# Nanobody variants against shikimate kinase

The target is shikimate kinase from *Clostridium botulinum*.

Target sequence: MENIVLIGMPLSGKSTLGRELSKILKYDLIDTDTLIEEMEDKSIKEIFKIYGEDYFREKELKIINKLKKESNKVISTGGGLPIYNKNIYELKKIGFTVYLKVPLEELIKRMVKKEYDTRPLLKNNDTKFLEEMYKNRIEIYEKAHTIICNTNYKESLITIVRTYKKWKGI

Starting nanobody, numbered sequentially rather than by an antibody scheme: QLQLVESGGGLVQAGGSMRLSCAASGSISYSYMGWHRQAPGKQRELVAAINLDKTSYDDSVKGRFTISRDNTKNTVYLQMNSLKVEDTAVYYCARADFVEYRYAYWGQGTQVTVSS

In silico complex, binder last:
Amino acid sequence: MENIVLIGMPLSGKSTLGRELSKILKYDLIDTDTLIEEMEDKSIKEIFKIYGEDYFREKELKIINKLKKESNKVISTGGGLPIYNKNIYELKKIGFTVYLKVPLEELIKRMVKKEYDTRPLLKNNDTKFLEEMYKNRIEIYEKAHTIICNTNYKESLITIVRTYKKWKGI
Amino acid sequence: QLQLVESGGGLVQAGGSMRLSCAASGSISYSYMGWHRQAPGKQRELVAAINLDKTSYDDSVKGRFTISRDNTKNTVYLQMNSLKVEDTAVYYCARADFVEYRYAYWGQGTQVTVSS
Repeated sequence: MENIVLIGMPLSGKSTLGRELSKILKYDLIDTDTLIEEMEDKSIKEIFKIYGEDYFREKELKIINKLKKESNKVISTGGGLPIYNKNIYELKKIGFTVYLKVPLEELIKRMVKKEYDTRPLLKNNDTKFLEEMYKNRIEIYEKAHTIICNTNYKESLITIVRTYKKWKGI
Repeated sequence: QLQLVESGGGLVQAGGSMRLSCAASGSISYSYMGWHRQAPGKQRELVAAINLDKTSYDDSVKGRFTISRDNTKNTVYLQMNSLKVEDTAVYYCARADFVEYRYAYWGQGTQVTVSS
């Protein structure tokens, strides 16, 4: 099984790193959220609004089953995909699973910047949910084969490639 | 649209117990659900939260309050024991929105009054 699987919080840089890893390894890129949007012909926001969260989590489970037959892929996962339905264990069978860890303070800064650009008046408790999500999810993400602190983009790419080759015995 | 309806509030003596219920009009199995409270003249604060098997509590209620849910009834509960006068507040049930990363769906609230 020759896949790399990227997991991590929203705003951790999974999509960006996934694209660059795809170029470096000459692997095709699969983004699970994009694949779900394509299958449903709807954005993630629309899917949640129209069909609800349970529907979306069931679609993630179907994506996991499709990924079991893939090889030579970089797989960028939605933030919730590893968390629900025990999917972390299936992802680890599918490929070398890398947790892109970003410190909570940096995630908060990224969220605040994003919200400021789209909503200039942020409420005081807007960051509390991200903090709760981080605390609830970190235990699952840390079950990855390796943890990479993603604060330096180029350094992260180099480390992931090196670690992946070591994991494969190259 | 998801609707949240709180019930179970009322008057209770200090040291007593009370259980709040939050009935949701749809599935909450995968949702981040929270109980918040707002005392007169104060900001709304998160009291307890639940997602899957993970729970969290504000320090002021830890050990006295227990959040739980019944996915088959789409209902979240807050069991409140050893109630204090400072627990007097309007209690709100809320669900997080994963796109906006905040509690975005709110009930109308239920009053809890703890008398000495």

Every structure and outcome below is a computed prediction, not a measurement.

## 1. Ser56→Arg

Carrying Ser56→Arg in CDR2, the nanobody is predicted to be a stronger binder than the starting design. The serine has no consistent contact with the target. Arginine reaches much farther, lying against the target's Lys135 and hydrogen bonding to its backbone and to Asn136. Length combined with hydrogen bond donors seems to suit this helix, though the binder's Tyr30 and Asn51 also gain hydrogen bonds. This variant becomes the incumbent, the design on which the next edit is made.

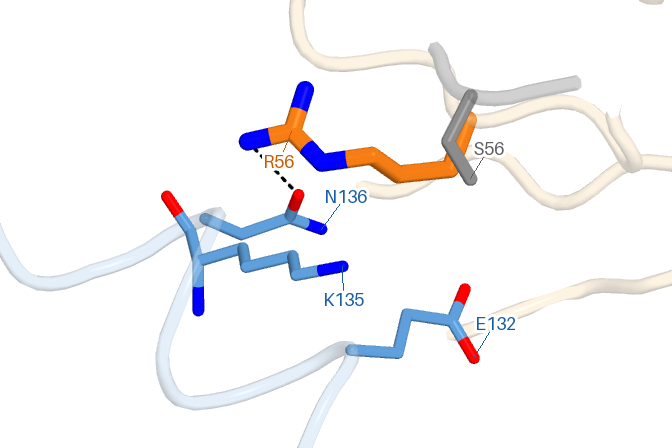
Ser56→Arg, with the old side chain in gray, the new one in orange, and target residues Glu132, Lys135 and Asn136 in blue. These views use one predicted model apiece and draw its polar contacts as dashes; the text counts only contacts that most of the models share.

## 2. Tyr101→Leu

With Tyr101→Leu in CDR3, the computed outcome is tighter binding than the incumbent's. Tyrosine rests against a hydrophobic patch formed by the target's Pro10, Phe129 and Met133. Leucine keeps Pro10 and Met133 and lets go of Phe129, which suggests that a compact aliphatic side chain fits here more comfortably than a ring with a polar tip. The edit is kept.

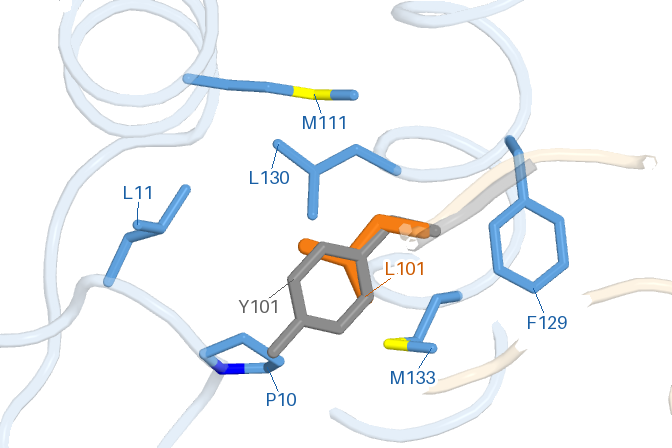
Tyr101→Leu among target residues including Pro10, Phe129 and Met133.

## 3. Tyr105→Gly

Tyr105→Gly, at the end of CDR3, is predicted to make the nanobody bind the target far worse. In the incumbent, the tyrosine leans on the target's Phe48. With glycine, the complex cannot be modelled with confidence, so there are no new contacts to read. One possibility is that swapping a large ring for the most flexible residue removes support from the whole loop. Tyr105 stays.

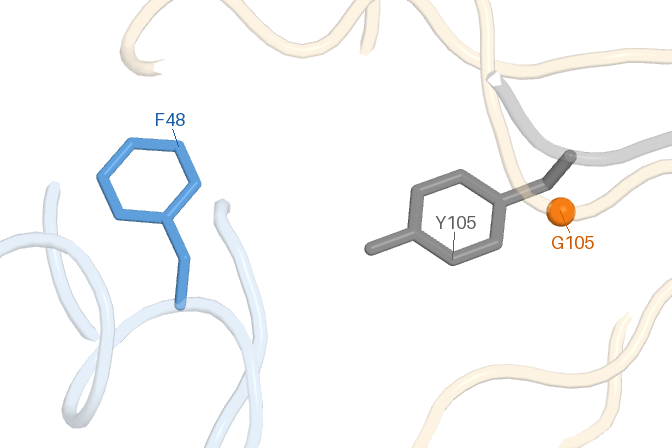
Tyr105→Gly beside the target's Phe48.

## 4. Arg102→Leu

Carrying Arg102→Leu in CDR3, the nanobody is expected to be a much weaker binder than the incumbent. Arginine sits against the target's Asp126, whereas leucine only grazes Asp126 and Phe129. Next door, the binder's Leu101 trades the target's Met133 for Met111. A long, positive side chain probably suits the acidic neighbor better and may help position the loop. The edit is dropped.

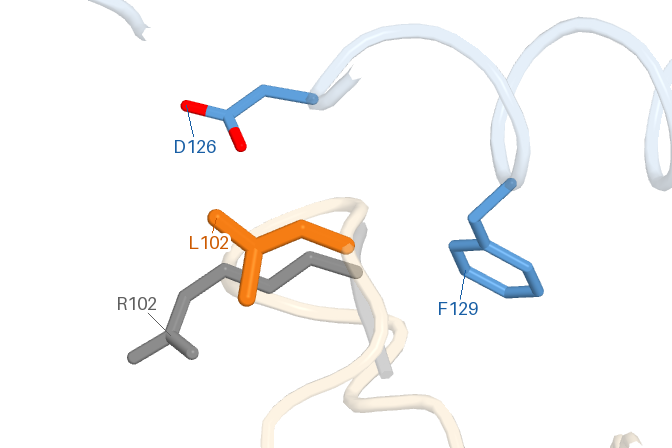
Arg102→Leu with the target's Asp126 and Phe129.

## 5. Tyr103→Leu

For Tyr103→Leu in CDR3, the modelled result is far looser binding than the incumbent's. Tyrosine does two jobs, packing against the target's Phe129 and hydrogen bonding to Glu132. Leucine still meets Phe129, and adds contact with Asn125 and a backbone hydrogen bond to Asp126, but its side chain cannot bond to Glu132. The binder's Tyr32 takes up a bond to that glutamate, apparently without making up for the lost ring and hydroxyl. Tyr103 is retained.

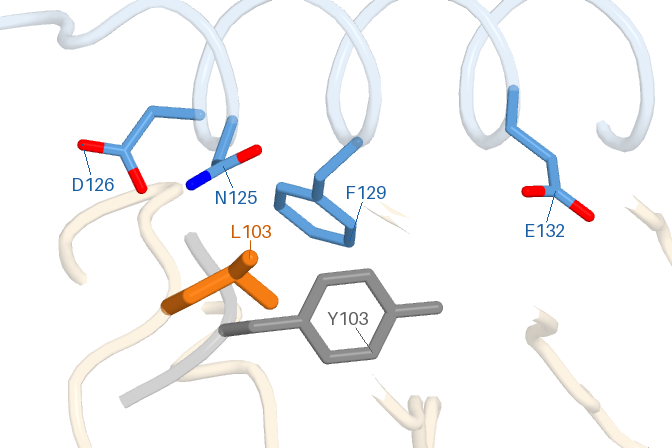
Tyr103→Leu with the target's Asn125, Asp126, Phe129 and Glu132.

## 6. Ser31→Lys

Ser31→Lys in CDR1 makes predicted binding much worse. Serine only brushes the target's Glu53, and the lysine variant yields no reliable bound structure. A positive charge near a glutamate looks attractive on paper, and the contacts do not explain why it fails. There may simply be too little room for a long side chain. The incumbent stands.

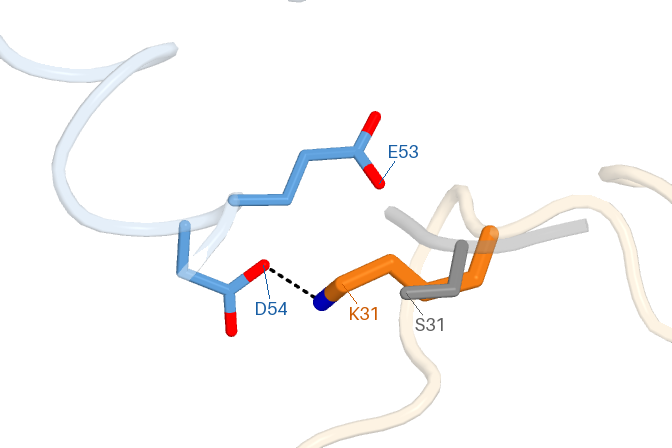
Ser31→Lys near the target's Glu53 and Asp54.

## 7. Ser29→Thr/Leu101→Lys

Carrying Ser29→Thr/Leu101→Lys, in CDR1 and CDR3, the nanobody is predicted to be a far weaker binder than the incumbent. Beforehand, Ser29 hydrogen bonds to the target's Asp54, and Leu101 lies against its Pro10 and Met133. Afterward, the binder's placement is uncertain. Putting a charge in a hydrophobic patch is a plausible cause, since lysine is costly to strip of water, but this variant cannot separate the two edits. Neither is kept.

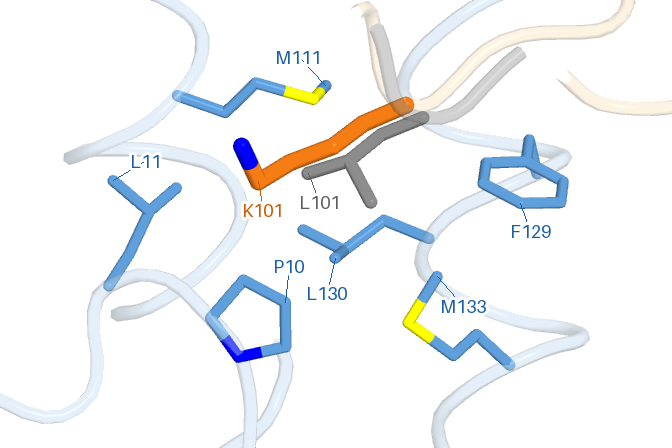
Leu101→Lys among target residues including Pro10, Phe129 and Met133.

## 8. Tyr30→Leu/Val99→Ile

With Tyr30→Leu/Val99→Ile, the computed outcome is looser binding than the incumbent's. In CDR1, leucine preserves the tyrosine's packing against the target's Glu53, Asp54, Arg57 and Tyr84, but loses a hydrogen bond to Asn85 and a backbone hydrogen bond to Asp54. In CDR3, isoleucine touches the target's Ile44 just as valine does, while the binder's Asp97 and Phe98 lose contact with Phe48 and Ile44, respectively. The cost could come from the missing polar bonds, the CDR3 adjustment or both. Both edits are discarded.

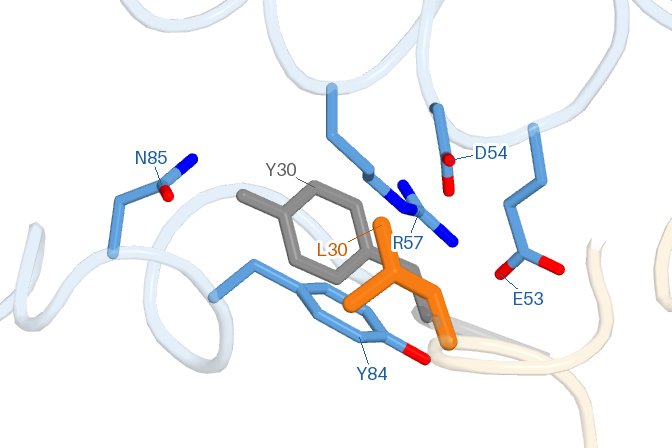
Tyr30→Leu with the target's Glu53, Asp54, Arg57, Tyr84 and Asn85.

## 9. Asn51→Val

Asn51→Val in CDR2 is expected to leave binding about the same. Asparagine makes only glancing contact with the target's Tyr84 and Asn136. Valine settles against Asn136, and the binder's Ser31 gains a hydrogen bond to the target's Glu53, with no evident net benefit. The position seems to accept either of these similarly sized residues. The incumbent keeps Asn51.

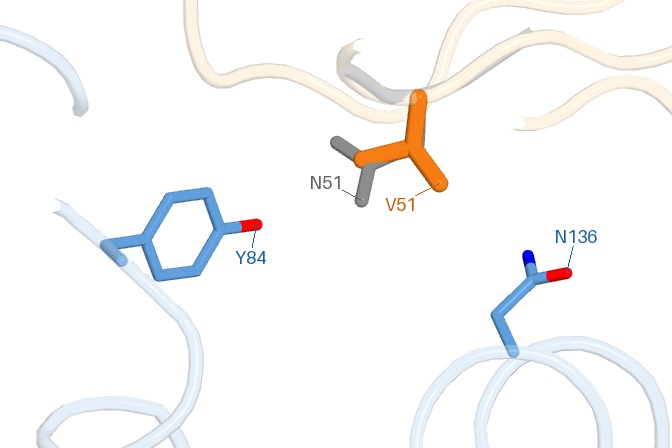
Asn51→Val near the target's Tyr84 and Asn136.

## 10. Phe98→Pro

Carrying Phe98→Pro in CDR3, the nanobody is modelled as a stronger binder than the incumbent. Phenylalanine spreads across the target's Ile44, Phe48, Glu53 and Phe56, while proline touches only Phe48. The binder's Val99 now meets Phe48 too, as its Arg95, Asp97 and Tyr105 lose contact with that ring.

The smaller footprint does not itself explain the gain. Proline restricts the backbone, so it may hold CDR3 in a shape that fits the target. The edit is carried forward.

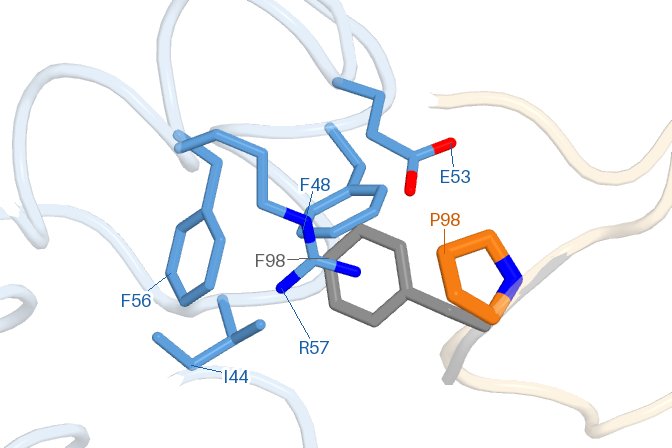
Phe98→Pro with the target's Ile44, Phe48, Glu53, Phe56 and Arg57.

## 11. Leu101→His

For Leu101→His in CDR3, the prediction is a looser binder than the incumbent. Histidine retains leucine's contacts with the target's Pro10 and Met133 and adds Phe129, recreating the pattern seen with tyrosine. A flat, polar ring appears to match this greasy patch less well than leucine does, even though it touches more of it. Leu101 stays.

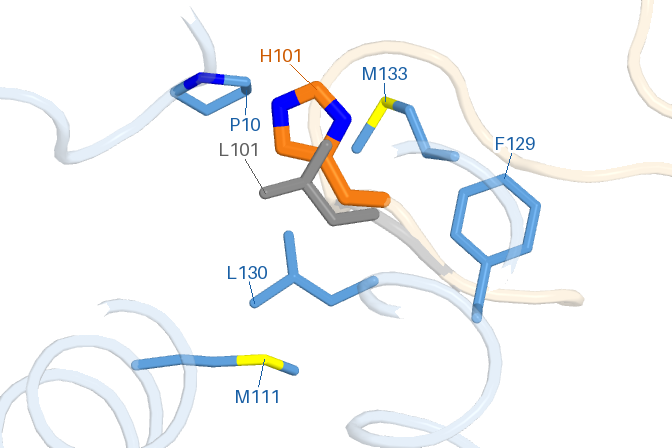
Leu101→His with the target's Pro10, Met111, Phe129, Leu130 and Met133.

## 12. Ala96→Val

Ala96→Val in CDR3 is predicted to make the nanobody bind far worse. Both residues rest on the target's Phe129, but with valine present, the binder's Tyr103 loses its own contact with that ring. The branched side chain probably crowds a space sized for a methyl group, and new contacts elsewhere do not compensate. The edit is dropped.

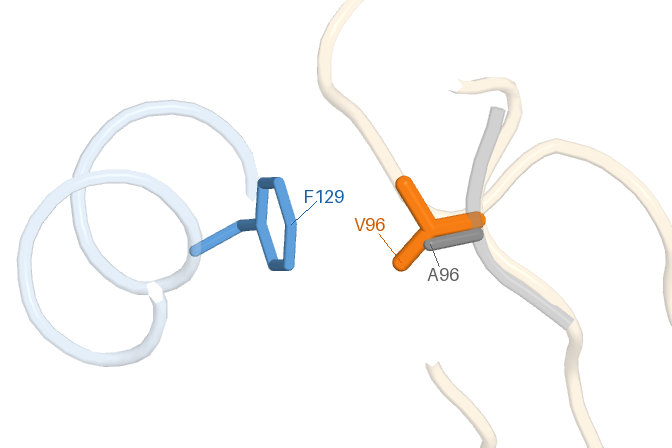
Ala96→Val beside the target's Phe129.

## 13. Ser29→Arg/Arg95→Lys

Carrying Ser29→Arg/Arg95→Lys, the nanobody is expected to be a stronger binder than the incumbent. In CDR1, Ser29 by now only skims the target's Asp54, and arginine turns that into a salt bridge. In CDR3, Arg95 has a marginal contact with the target's Glu53, while lysine has no lasting partner on the target. The binder's Tyr32 also gains contact with the target's Asn136. The new charge pair is a reasonable explanation, but neither edit is tested alone, so the gain belongs to the pair. Both are kept.

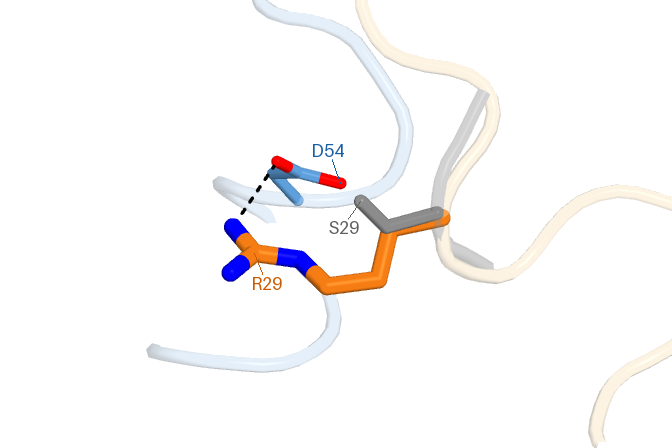
Ser29→Arg beside the target's Asp54.

## 14. Arg56→Ser

With Arg56→Ser, which restores the starting CDR2 residue, the computed outcome is much looser binding than the incumbent's. Serine finds a hydrogen bond to the target's Glu132 but gives up arginine's packing against Lys135 and its bonds to the Lys135 backbone and Asn136. This agrees with the first variant and suggests that arginine's reach still matters after the intervening edits. Arg56 remains.

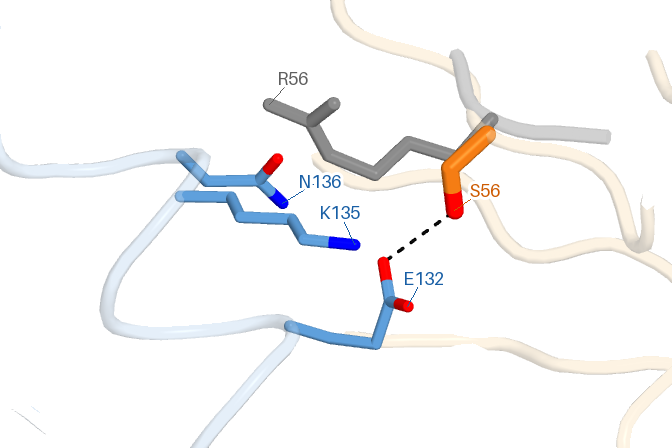
Arg56→Ser with the target's Glu132, Lys135 and Asn136.

## 15. Glu100→Asp

Glu100→Asp in CDR3 makes little difference to predicted binding. Glutamate forms salt bridges with the target's Lys45 and Arg119, but also sits near the like charge of Glu115. The shorter aspartate keeps only the Lys45 bridge. Losing an attraction and a repulsion together may roughly cancel out. The incumbent keeps Glu100.

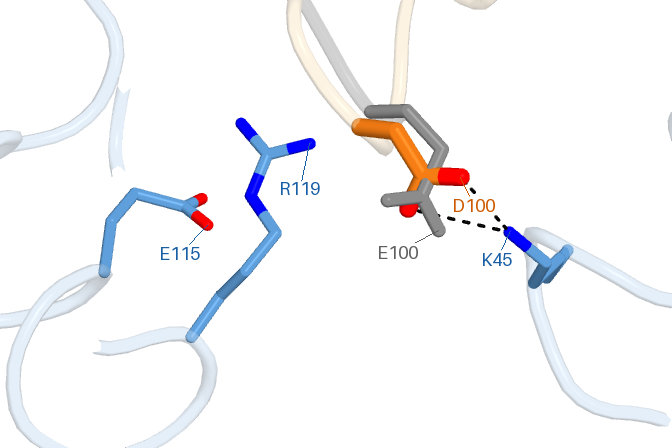
Glu100→Asp with the target's Lys45, Glu115 and Arg119.

## 16. Leu101→Phe

Carrying Leu101→Phe in CDR3, the nanobody is predicted to be a weaker binder than the incumbent. Like tyrosine and histidine, phenylalanine touches the target's Phe129 in addition to leucine's partners, Pro10 and Met133. Because it has no polar group, polarity alone cannot explain why all three trail leucine. The shape or bulk of an aromatic ring is the likelier common problem. The edit is not kept.

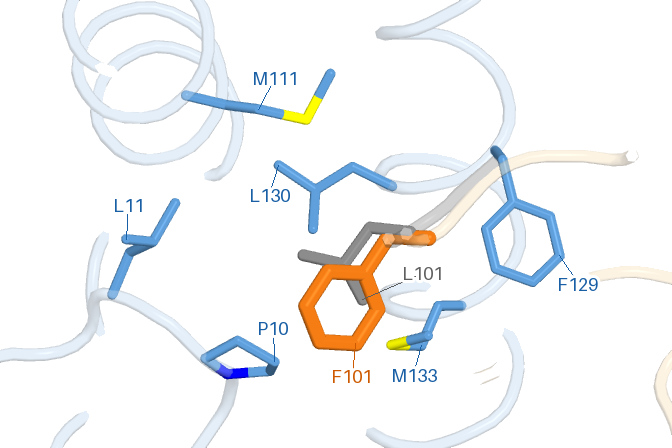
Leu101→Phe among target residues including Pro10, Phe129 and Met133.

## What this target wants from a binder

The best design overall is variant 13, which combines Ser29→Arg/Ser56→Arg/Arg95→Lys/Phe98→Pro/Tyr101→Leu. It is predicted to bind far better than the starting nanobody, and its interface is modelled with confidence.

Final sequence: QLQLVESGGGLVQAGGSMRLSCAASGSIRYSYMGWHRQAPGKQRELVAAINLDKTRYDDSVKGRFTISRDNTKNTVYLQMNSLKVEDTAVYYCAKADPVELRYAYWGQGTQVTVSS

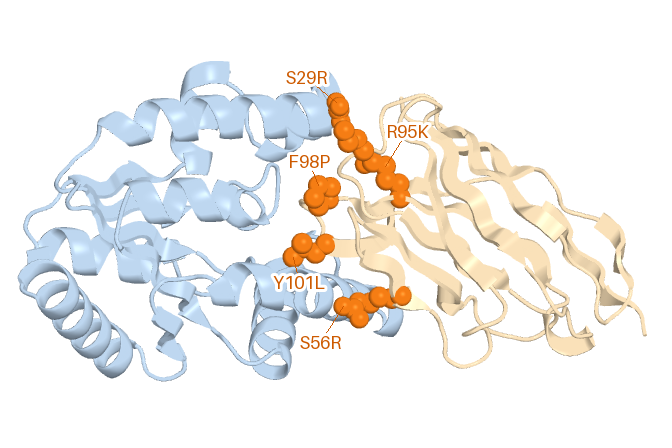
The final complex, with the target in pale blue, the binder in pale orange, and side chains that differ from the start as orange spheres.

Around the target's Pro10, Phe129 and Met133, the predictions favor carefully sized side chains in CDR3: a small alanine at binder position 96, an aliphatic leucine at 101, and a tyrosine at 103 that also bonds to the target's Glu132. The binder's Tyr32 packs along the same helix, though it is never varied. Facing the target's Phe48, proline is preferred to phenylalanine at binder position 98.

On the polar parts of the site, the predictions favor reach and complementary chemistry. The clearest case is the binder's Arg56, tested in both directions, which engages the target's Lys135 and Asn136. Arginine is also preferred at binder position 102, beside the target's Asp126. In CDR1, Arg29 pairs with the target's Asp54 and Tyr30 bonds to its Asn85, though the evidence for each comes from paired edits. Binder position 100 accepts either acidic residue opposite the target's Lys45, and position 51 accepts asparagine or valine.

In the binder, the predictions argue against aromatic rings at 101, valine at 96, lysine at 31, glycine at 105, and leucine in place of Arg102 or Tyr103. Lysine at 101 is also suspect, although it is never tested alone. Across these variants, a side chain's fit appears to count for more than how much of the target it touches.